Side-chain edits in a nanobody against a DUF6876 protein

The target is a DUF6876 domain-containing protein from Bacteroidota.

Target sequence: MRNANHYFGSHNGSENFYCHKPSLILYTDGVKELAEGCSAYWLIDLIISHQCHRDINLERFQVWDLKRVQDNVFTILATDGNHNEVTSQEIPFSDFPYDLATVWLVDGCLMLPSEY

Starting nanobody, numbered sequentially along the chain: QVQLVESGGGLVQAGGSLRLSCAASGSTSNILVTGWYRQAPGKQRELVAAILSRGFTYYADSVKGRFTISRGNAKNTVYLQMNSLSVEDTAVYYCAARLIGGGLVRVRPEEFDYWGQGTQVTVSS

Predicted structure:
């Protein structure tokens, strides 16, 4: 099982932050490189779109796990870092090149776990 | 326009604590990042801590665990709580603000639009 975080795991911190407008959610160098390298800005947009729901937005620490189920079918799962589900969504088709990817949203900043 | 006024500096014994305040006035709703920088004599201005509009906090390695940046209830005041102070923390501390603008945000001094006048913190041994 190929984990995207292994390929982007050299990011241990970030010198730059990139602002998504109008949400003002920021993302790190590692998230940007993952999005560009995997043609996965849709993943950033999907996570941000869920923040319009008050109960999700109130979770200050969110773990977002993208997982291949079969072929080009994926699921995304958001948890609160204590294995409690916040939300989930089926992705009926994606050409995402890895089987797994994890992105954290911490107080409005998207980052790779290695950048925490 | 934004004006930043620091307060809370002074003389403190090593091991002690101090709380700095940065009061922002003017068009403060457009502030994306508020940060604390410090400059010791003969050294370059360096980042201490920053807080982003949505609440994310960033700290220099030299202050992690000892300093805490926070925002007041009215959101126009940012605090820096400094604990376990040592002589190496002696510096002029500056508040700085970066407005919402282009998509790239760096925590380098040249990226900040507004600066306060600075407040002296002196830690005696």
């Amino acid at each position: 099982m190929r984990n995207a975080n292994h390929y982007f795991g050299s990011h241990n911190g970030s010198e730059n932050f990139y602002c998504h407008k109008p949400s003002l959610i920021l993302y790190t160098d590692g998230v940007k490189e993952l999005a560009e390298g995997c043609s996965a800005y849709w993943l950033i947009d999907l996570i941000i779109s869920h923040q319009c729901h008050r109960d999700i937005n109130l979770e200050r620490f969110q773990v977002w796990d993208l997982k291949r189920v079969q072929d080009n079918v994926f699921t995304i799962l958001a948890t609160d870092g204590n294995h409690n589900e916040v939300t989930s969504q089926e992705i009926p088709f994606s050409d995402f090149p890895y089987d797994l990817a994890t992105v954290w949203l911490v107080d409005g900043c998207l980052m790779l776990p290695s950048e925490y | 326009q934004v004006q930043l006024v620091e307060s809370g500096g002074g003389l403190v014994q090593a091991g002690g604590s101090l709380r700095l305040s940065c009061a922002a006035s003017g068009s403060t709703s457009n502030i994306l990042v508020t940060g604390w920088y410090r400059q010791a004599p003969g050294k370059q201005r360096e980042l201490v801590a920053a807080i982003l509009s949505r609440g994310f906090t960033y700290y220099a390695d030299s202050v992690k665990g000892r300093f805490t940046i926070s925002r007041g209830n009215a959101k126009n005041t940012v605090y820096l709580q400094m604990n376990s102070l040592s002589v190496e923390d002696t510096a002029v501390y500056y508040c700085a603000a970066r407005l919402i603008g282009g998509g790239l945000v760096r925590v380098r001094p040249e990226e900040f639009d507004y600066w306060g006048q600075g407040t002296q913190v002196t830690v005696s041994s």

All structures and changes in binding described here are computed predictions, not measurements.

The first design changes binder tyrosine 58 to asparagine, in the CDR2 loop, and the predicted call is worse. A short amide replaces an aromatic ring, but neither version docks reliably, so contacts cannot explain the result.

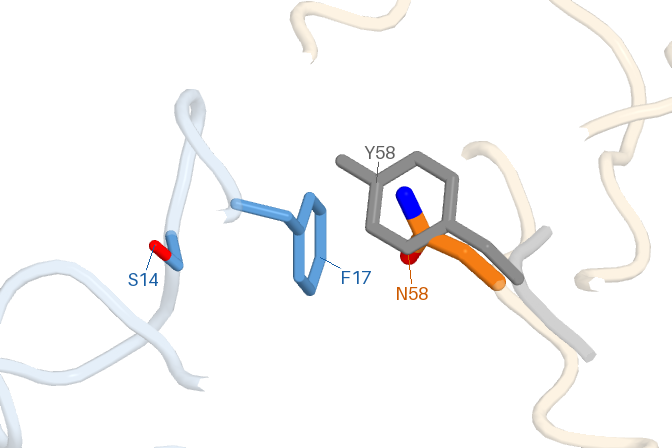
Tyrosine 58 to asparagine, with the old side chain gray, the new one orange and target Ser14 and Phe17 blue. Dashes in these pictures mark polar contacts in a single prediction; some don't hold up in repeat predictions, and the text doesn't count them.

Also in CDR2 is arginine 54 to asparagine. Predicted outcome: loss of affinity. The edit removes length and positive charge, but the binding mode remains too uncertain to say which matters.

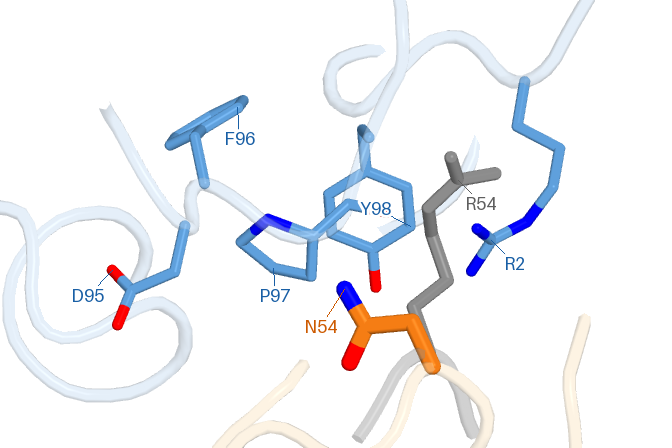
Arginine 54 to asparagine, the old binder overlaid on the new pose, with target Arg2, Asp95, Phe96, Pro97 and Tyr98.

Changing isoleucine 100 to arginine, in CDR3, is predicted to weaken binding. A hydrophobic side chain becomes charged, again with no dependable structure to interpret.

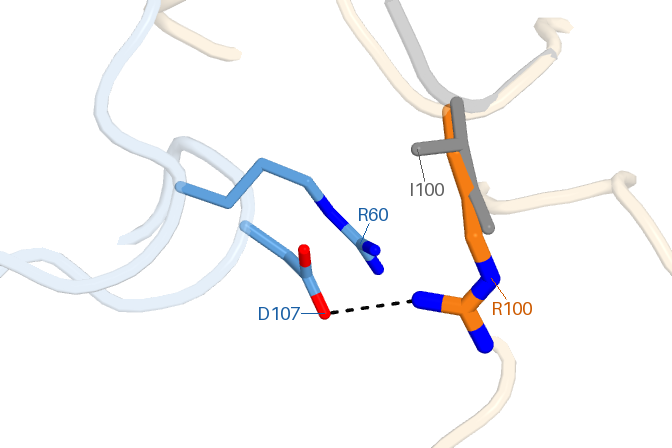
Isoleucine 100 to arginine, the old binder overlaid on the new pose, with target Arg60 and Asp107.

Predicted affinity for the arginine 106 to histidine variant goes down. This CDR3 edit also leaves the nanobody's placement unresolved, and the starting sequence remains the incumbent, the best design so far.

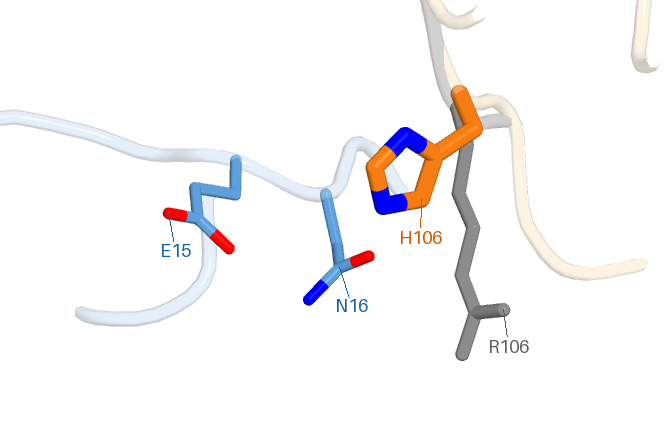
Arginine 106 to histidine, with target Glu15 and Asn16.

For glycine 103 to glutamate, in CDR3, the predicted call is far better. The nanobody now takes a well-defined position. Its Glu103 lies against target Tyr18, forms a backbone-to-backbone hydrogen bond with target Cys19 and hydrogen bonds to target Tyr27, all strand residues. Glutamate probably helps both by supplying a side chain for these contacts and by restraining a backbone that glycine leaves flexible. This design becomes the incumbent.

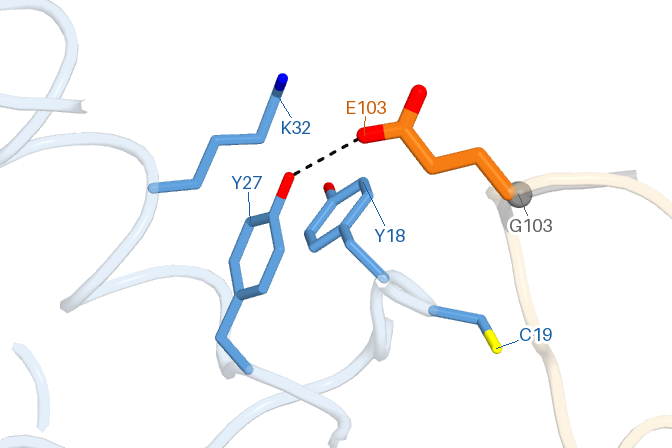
Glycine 103 to glutamate, with target Tyr18, Cys19, Tyr27 and Lys32.

On that background comes phenylalanine 56 to lysine, in CDR2. Predicted outcome: a large loss of affinity. Binder Phe56 nestles among target Phe17, Asp107, Cys109 and Met111, and its backbone hydrogen bonds to that of Asp107. With lysine the defined placement disappears, plausibly because a flexible, charged chain suits this mostly nonpolar patch poorly.

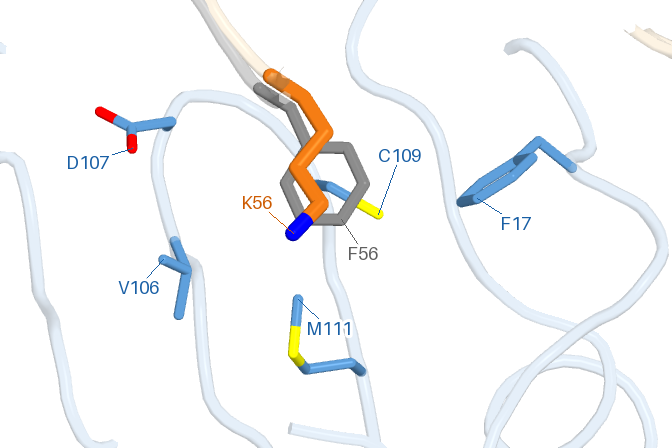
Phenylalanine 56 to lysine, with target Phe17, Val106, Asp107, Cys109 and Met111.

Changing serine 53 to arginine, in CDR2, leaves predicted binding about the same. Serine only grazes target Leu24, whereas arginine rests against it, and binder Phe56 gains a contact with target Val106. Extra contact need not bring a net benefit, and the incumbent keeps serine.

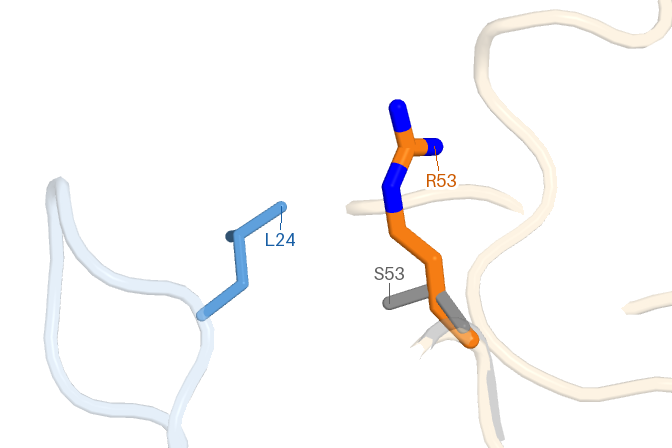
Serine 53 to arginine, with target Leu24.

Predicted affinity for the phenylalanine 56 to arginine variant falls sharply. The ring that met target Phe17, Cys109 and Met111 is gone, and no reliable complex emerges. As with lysine, having the target's acidic Asp107 nearby does not appear to make a positive charge acceptable.

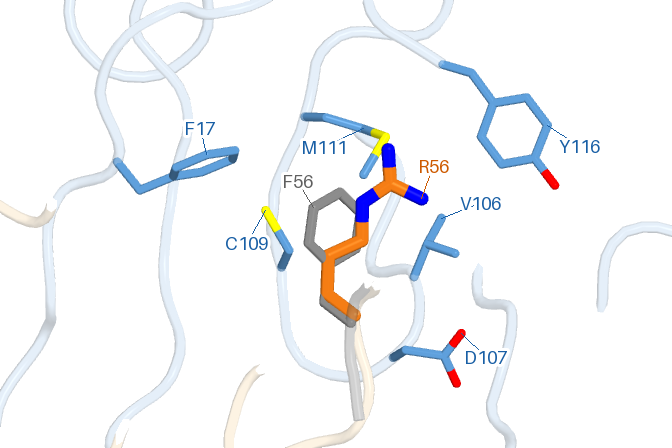
Phenylalanine 56 to arginine, with target Phe17, Val106, Asp107, Cys109, Met111 and Tyr116.

For phenylalanine 56 to alanine, the predicted call is far worse. Alanine keeps the backbone hydrogen bond and packing with target Asp107 but no longer reaches Phe17, Cys109 or Met111. Since it adds no charge, the simplest reading of all three replacements is that the ring's hydrophobic packing is what this position needs. Phe56 stays.

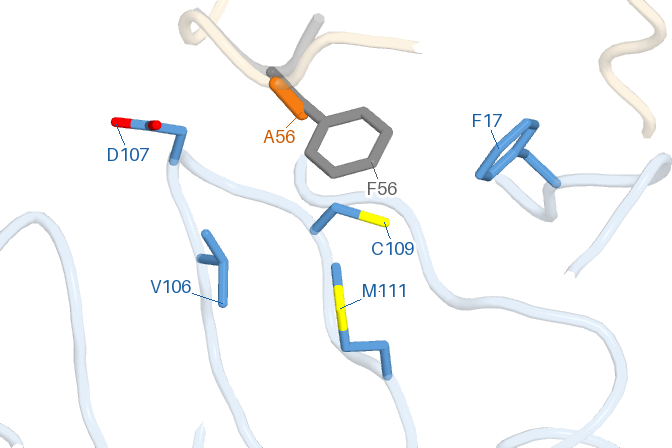
Phenylalanine 56 to alanine, with target Phe17, Val106, Asp107, Cys109 and Met111.

Isoleucine 100 to arginine returns, now with binder Glu103 present. Predicted outcome: a large loss of affinity. The incumbent's Ile100 leans on target Leu24, while the arginine design has no settled position. The edit fares poorly on both backgrounds, suggesting that a compact hydrophobic residue fits here better than a long, charged one.

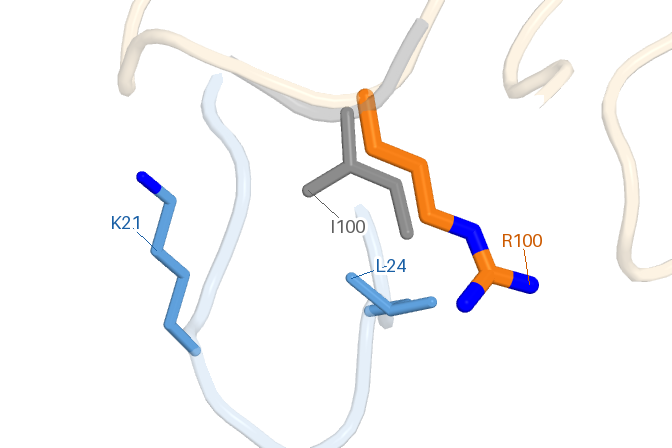
Isoleucine 100 to arginine, with target Lys21 and Leu24.

Changing valine 105 to methionine, in CDR3, is predicted to weaken binding greatly. Binder Val105 pairs its backbone with that of target Phe17 and touches both Phe17 and Leu26. Methionine preserves the Phe17 interactions but loses Leu26. It also lacks valine's branch at the beta carbon, which favors an extended backbone and may steady the pairing.

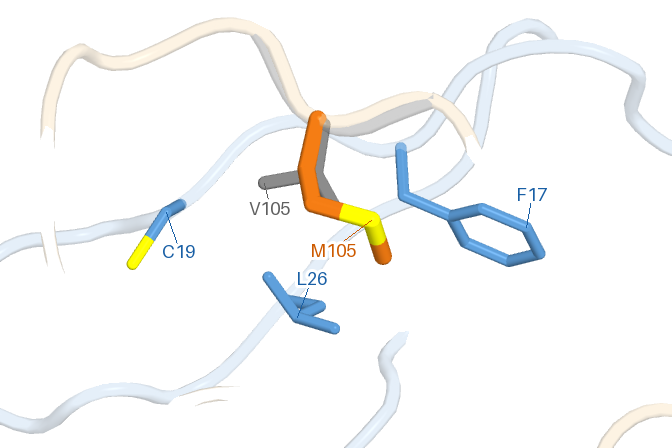
Valine 105 to methionine, with target Phe17, Cys19 and Leu26.

Predicted affinity for the valine 107 to leucine variant goes up. Valine at this CDR3 position makes no lasting contact, but leucine, one carbon longer, reaches target Phe17. Elsewhere, binder Leu32 in CDR1 meets target Cys19, and binder Glu103 gains a salt bridge with target Lys32. Covering more of the Phe17 ring is a likely source of the gain, though these other shifts may contribute. The new incumbent carries Glu103 and Leu107.

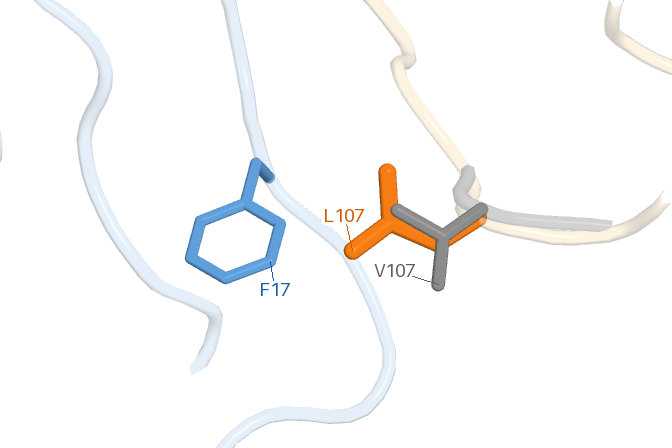
Valine 107 to leucine, with target Phe17.

For glycine 101 to proline, in CDR3, the predicted call is far worse. The backbone of Gly101 hydrogen bonds to target Lys21, which proline scarcely reaches. Binder Glu103 also loses target Tyr18 and Tyr27, and binder Leu32 loses target Cys19. Such spreading losses suggest that proline's rigid ring forces the loop into a less suitable shape.

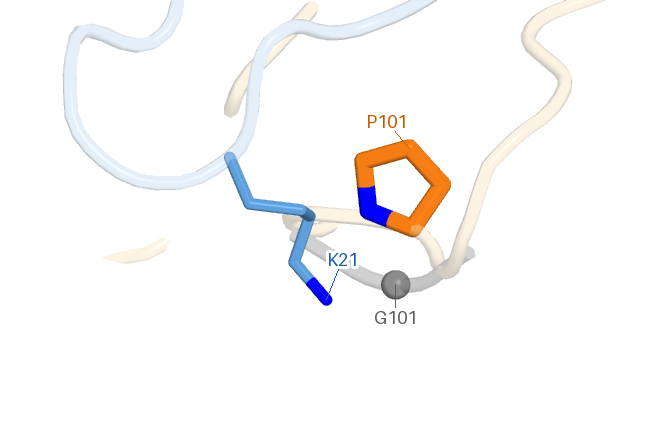
Glycine 101 to proline, with target Lys21.

The next edit is tyrosine 58 to glutamine. Predicted outcome: essentially no change in affinity. Both residues lie against target Phe17, although the salt bridge from binder Glu103 to target Lys32 lapses. A ring thus seems unnecessary here. The shorter asparagine may have lacked the reach, but its different background makes that comparison uncertain. The incumbent keeps Tyr58.

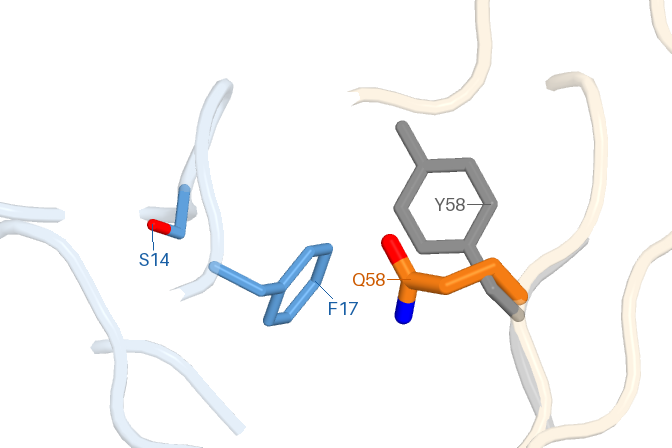
Tyrosine 58 to glutamine, with target Ser14 and Phe17.

Changing valine 105 to isoleucine leaves modelled binding about the same. Isoleucine retains both interactions with target Phe17 and trades target Leu26 for Cys19, while binder Glu103 loses its salt bridge. Losing Leu26 alone is therefore unlikely to explain the methionine result, and the beta branching shared by valine and isoleucine is a better candidate. Val105 is retained.

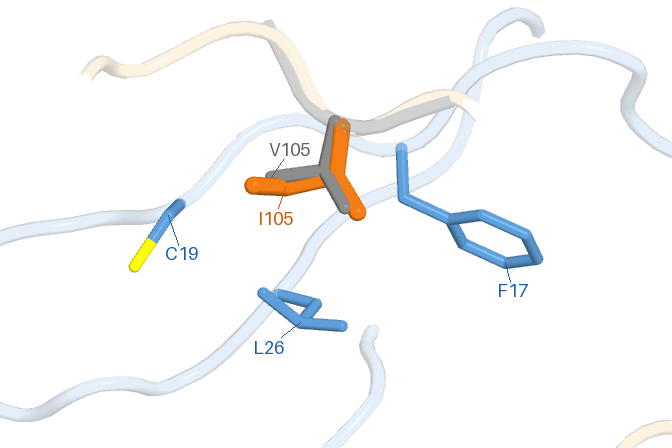
Valine 105 to isoleucine, with target Phe17, Cys19 and Leu26.

Predicted affinity for the leucine 52 to phenylalanine variant rises. Both side chains at this CDR2 position press against target Leu26, a strand residue. Binder Val105 gives up its own Leu26 contact, and the salt bridge between binder Glu103 and target Lys32 is lost. No new partner explains the gain, though the broader ring may cover Leu26 more fully. This design becomes the incumbent.

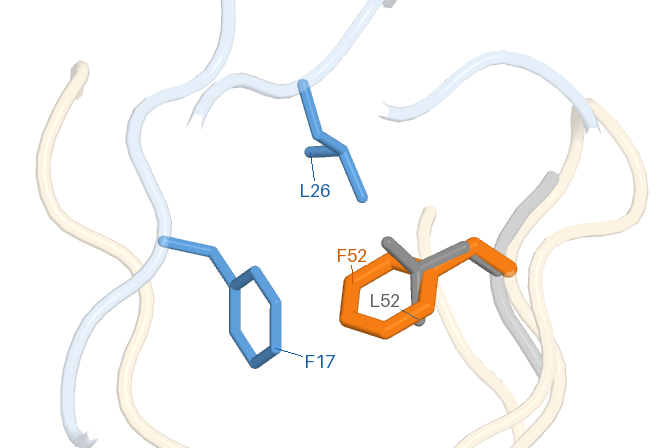
Leucine 52 to phenylalanine, with target Phe17 and Leu26.

The best design overall combines glycine 103 to glutamate, valine 107 to leucine and leucine 52 to phenylalanine. It is predicted to bind far better than the start, with a confidently modelled interface.

Its sequence: QVQLVESGGGLVQAGGSLRLSCAASGSTSNILVTGWYRQAPGKQRELVAAIFSRGFTYYADSVKGRFTISRGNAKNTVYLQMNSLSVEDTAVYYCAARLIGGELVRLRPEEFDYWGQGTQVTVSS

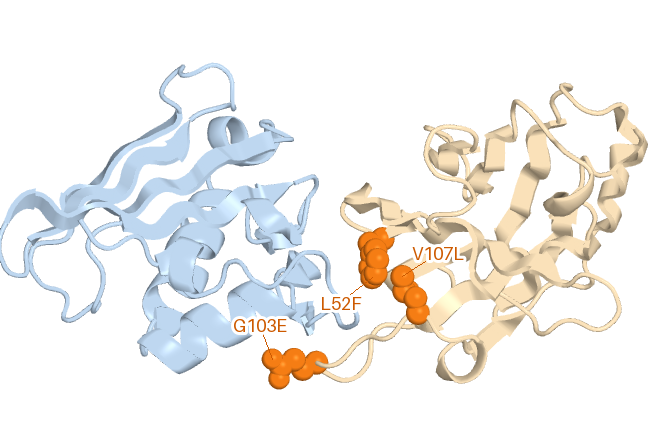
The final complex, with the target pale blue, the binder pale orange and the side chains that differ from the start as orange spheres.

Against this target, the predictions favor backbone pairing supported by hydrophobic packing. In CDR3, glutamate at 103 and a beta-branched residue at 105 pair with target Cys19 and Phe17, and the glutamate also engages target Tyr18 and Tyr27. Isoleucine at 100 covers target Leu24, and glycine at 101 lets the backbone meet target Lys21. Leucine is preferred to valine at 107, although its contact with target Phe17 is not a steady feature of the final model.

In CDR2, the predictions favor phenylalanine at 56, against target Phe17, Cys109 and Met111, and at 52, against target Leu26. Binder Arg54 hydrogen bonds to target Ser23 and Asn57 in the final model, as CDR3's Arg106 does to target Asn16. Both seem worth keeping, though they were edited only in the starting design.

Binder positions 53 and 58 tolerate some change, and the salt bridge to target Lys32 appears dispensable. The predictions disfavor positive charge at 56 or 100, a small side chain at 56, proline at 101 and methionine at 105.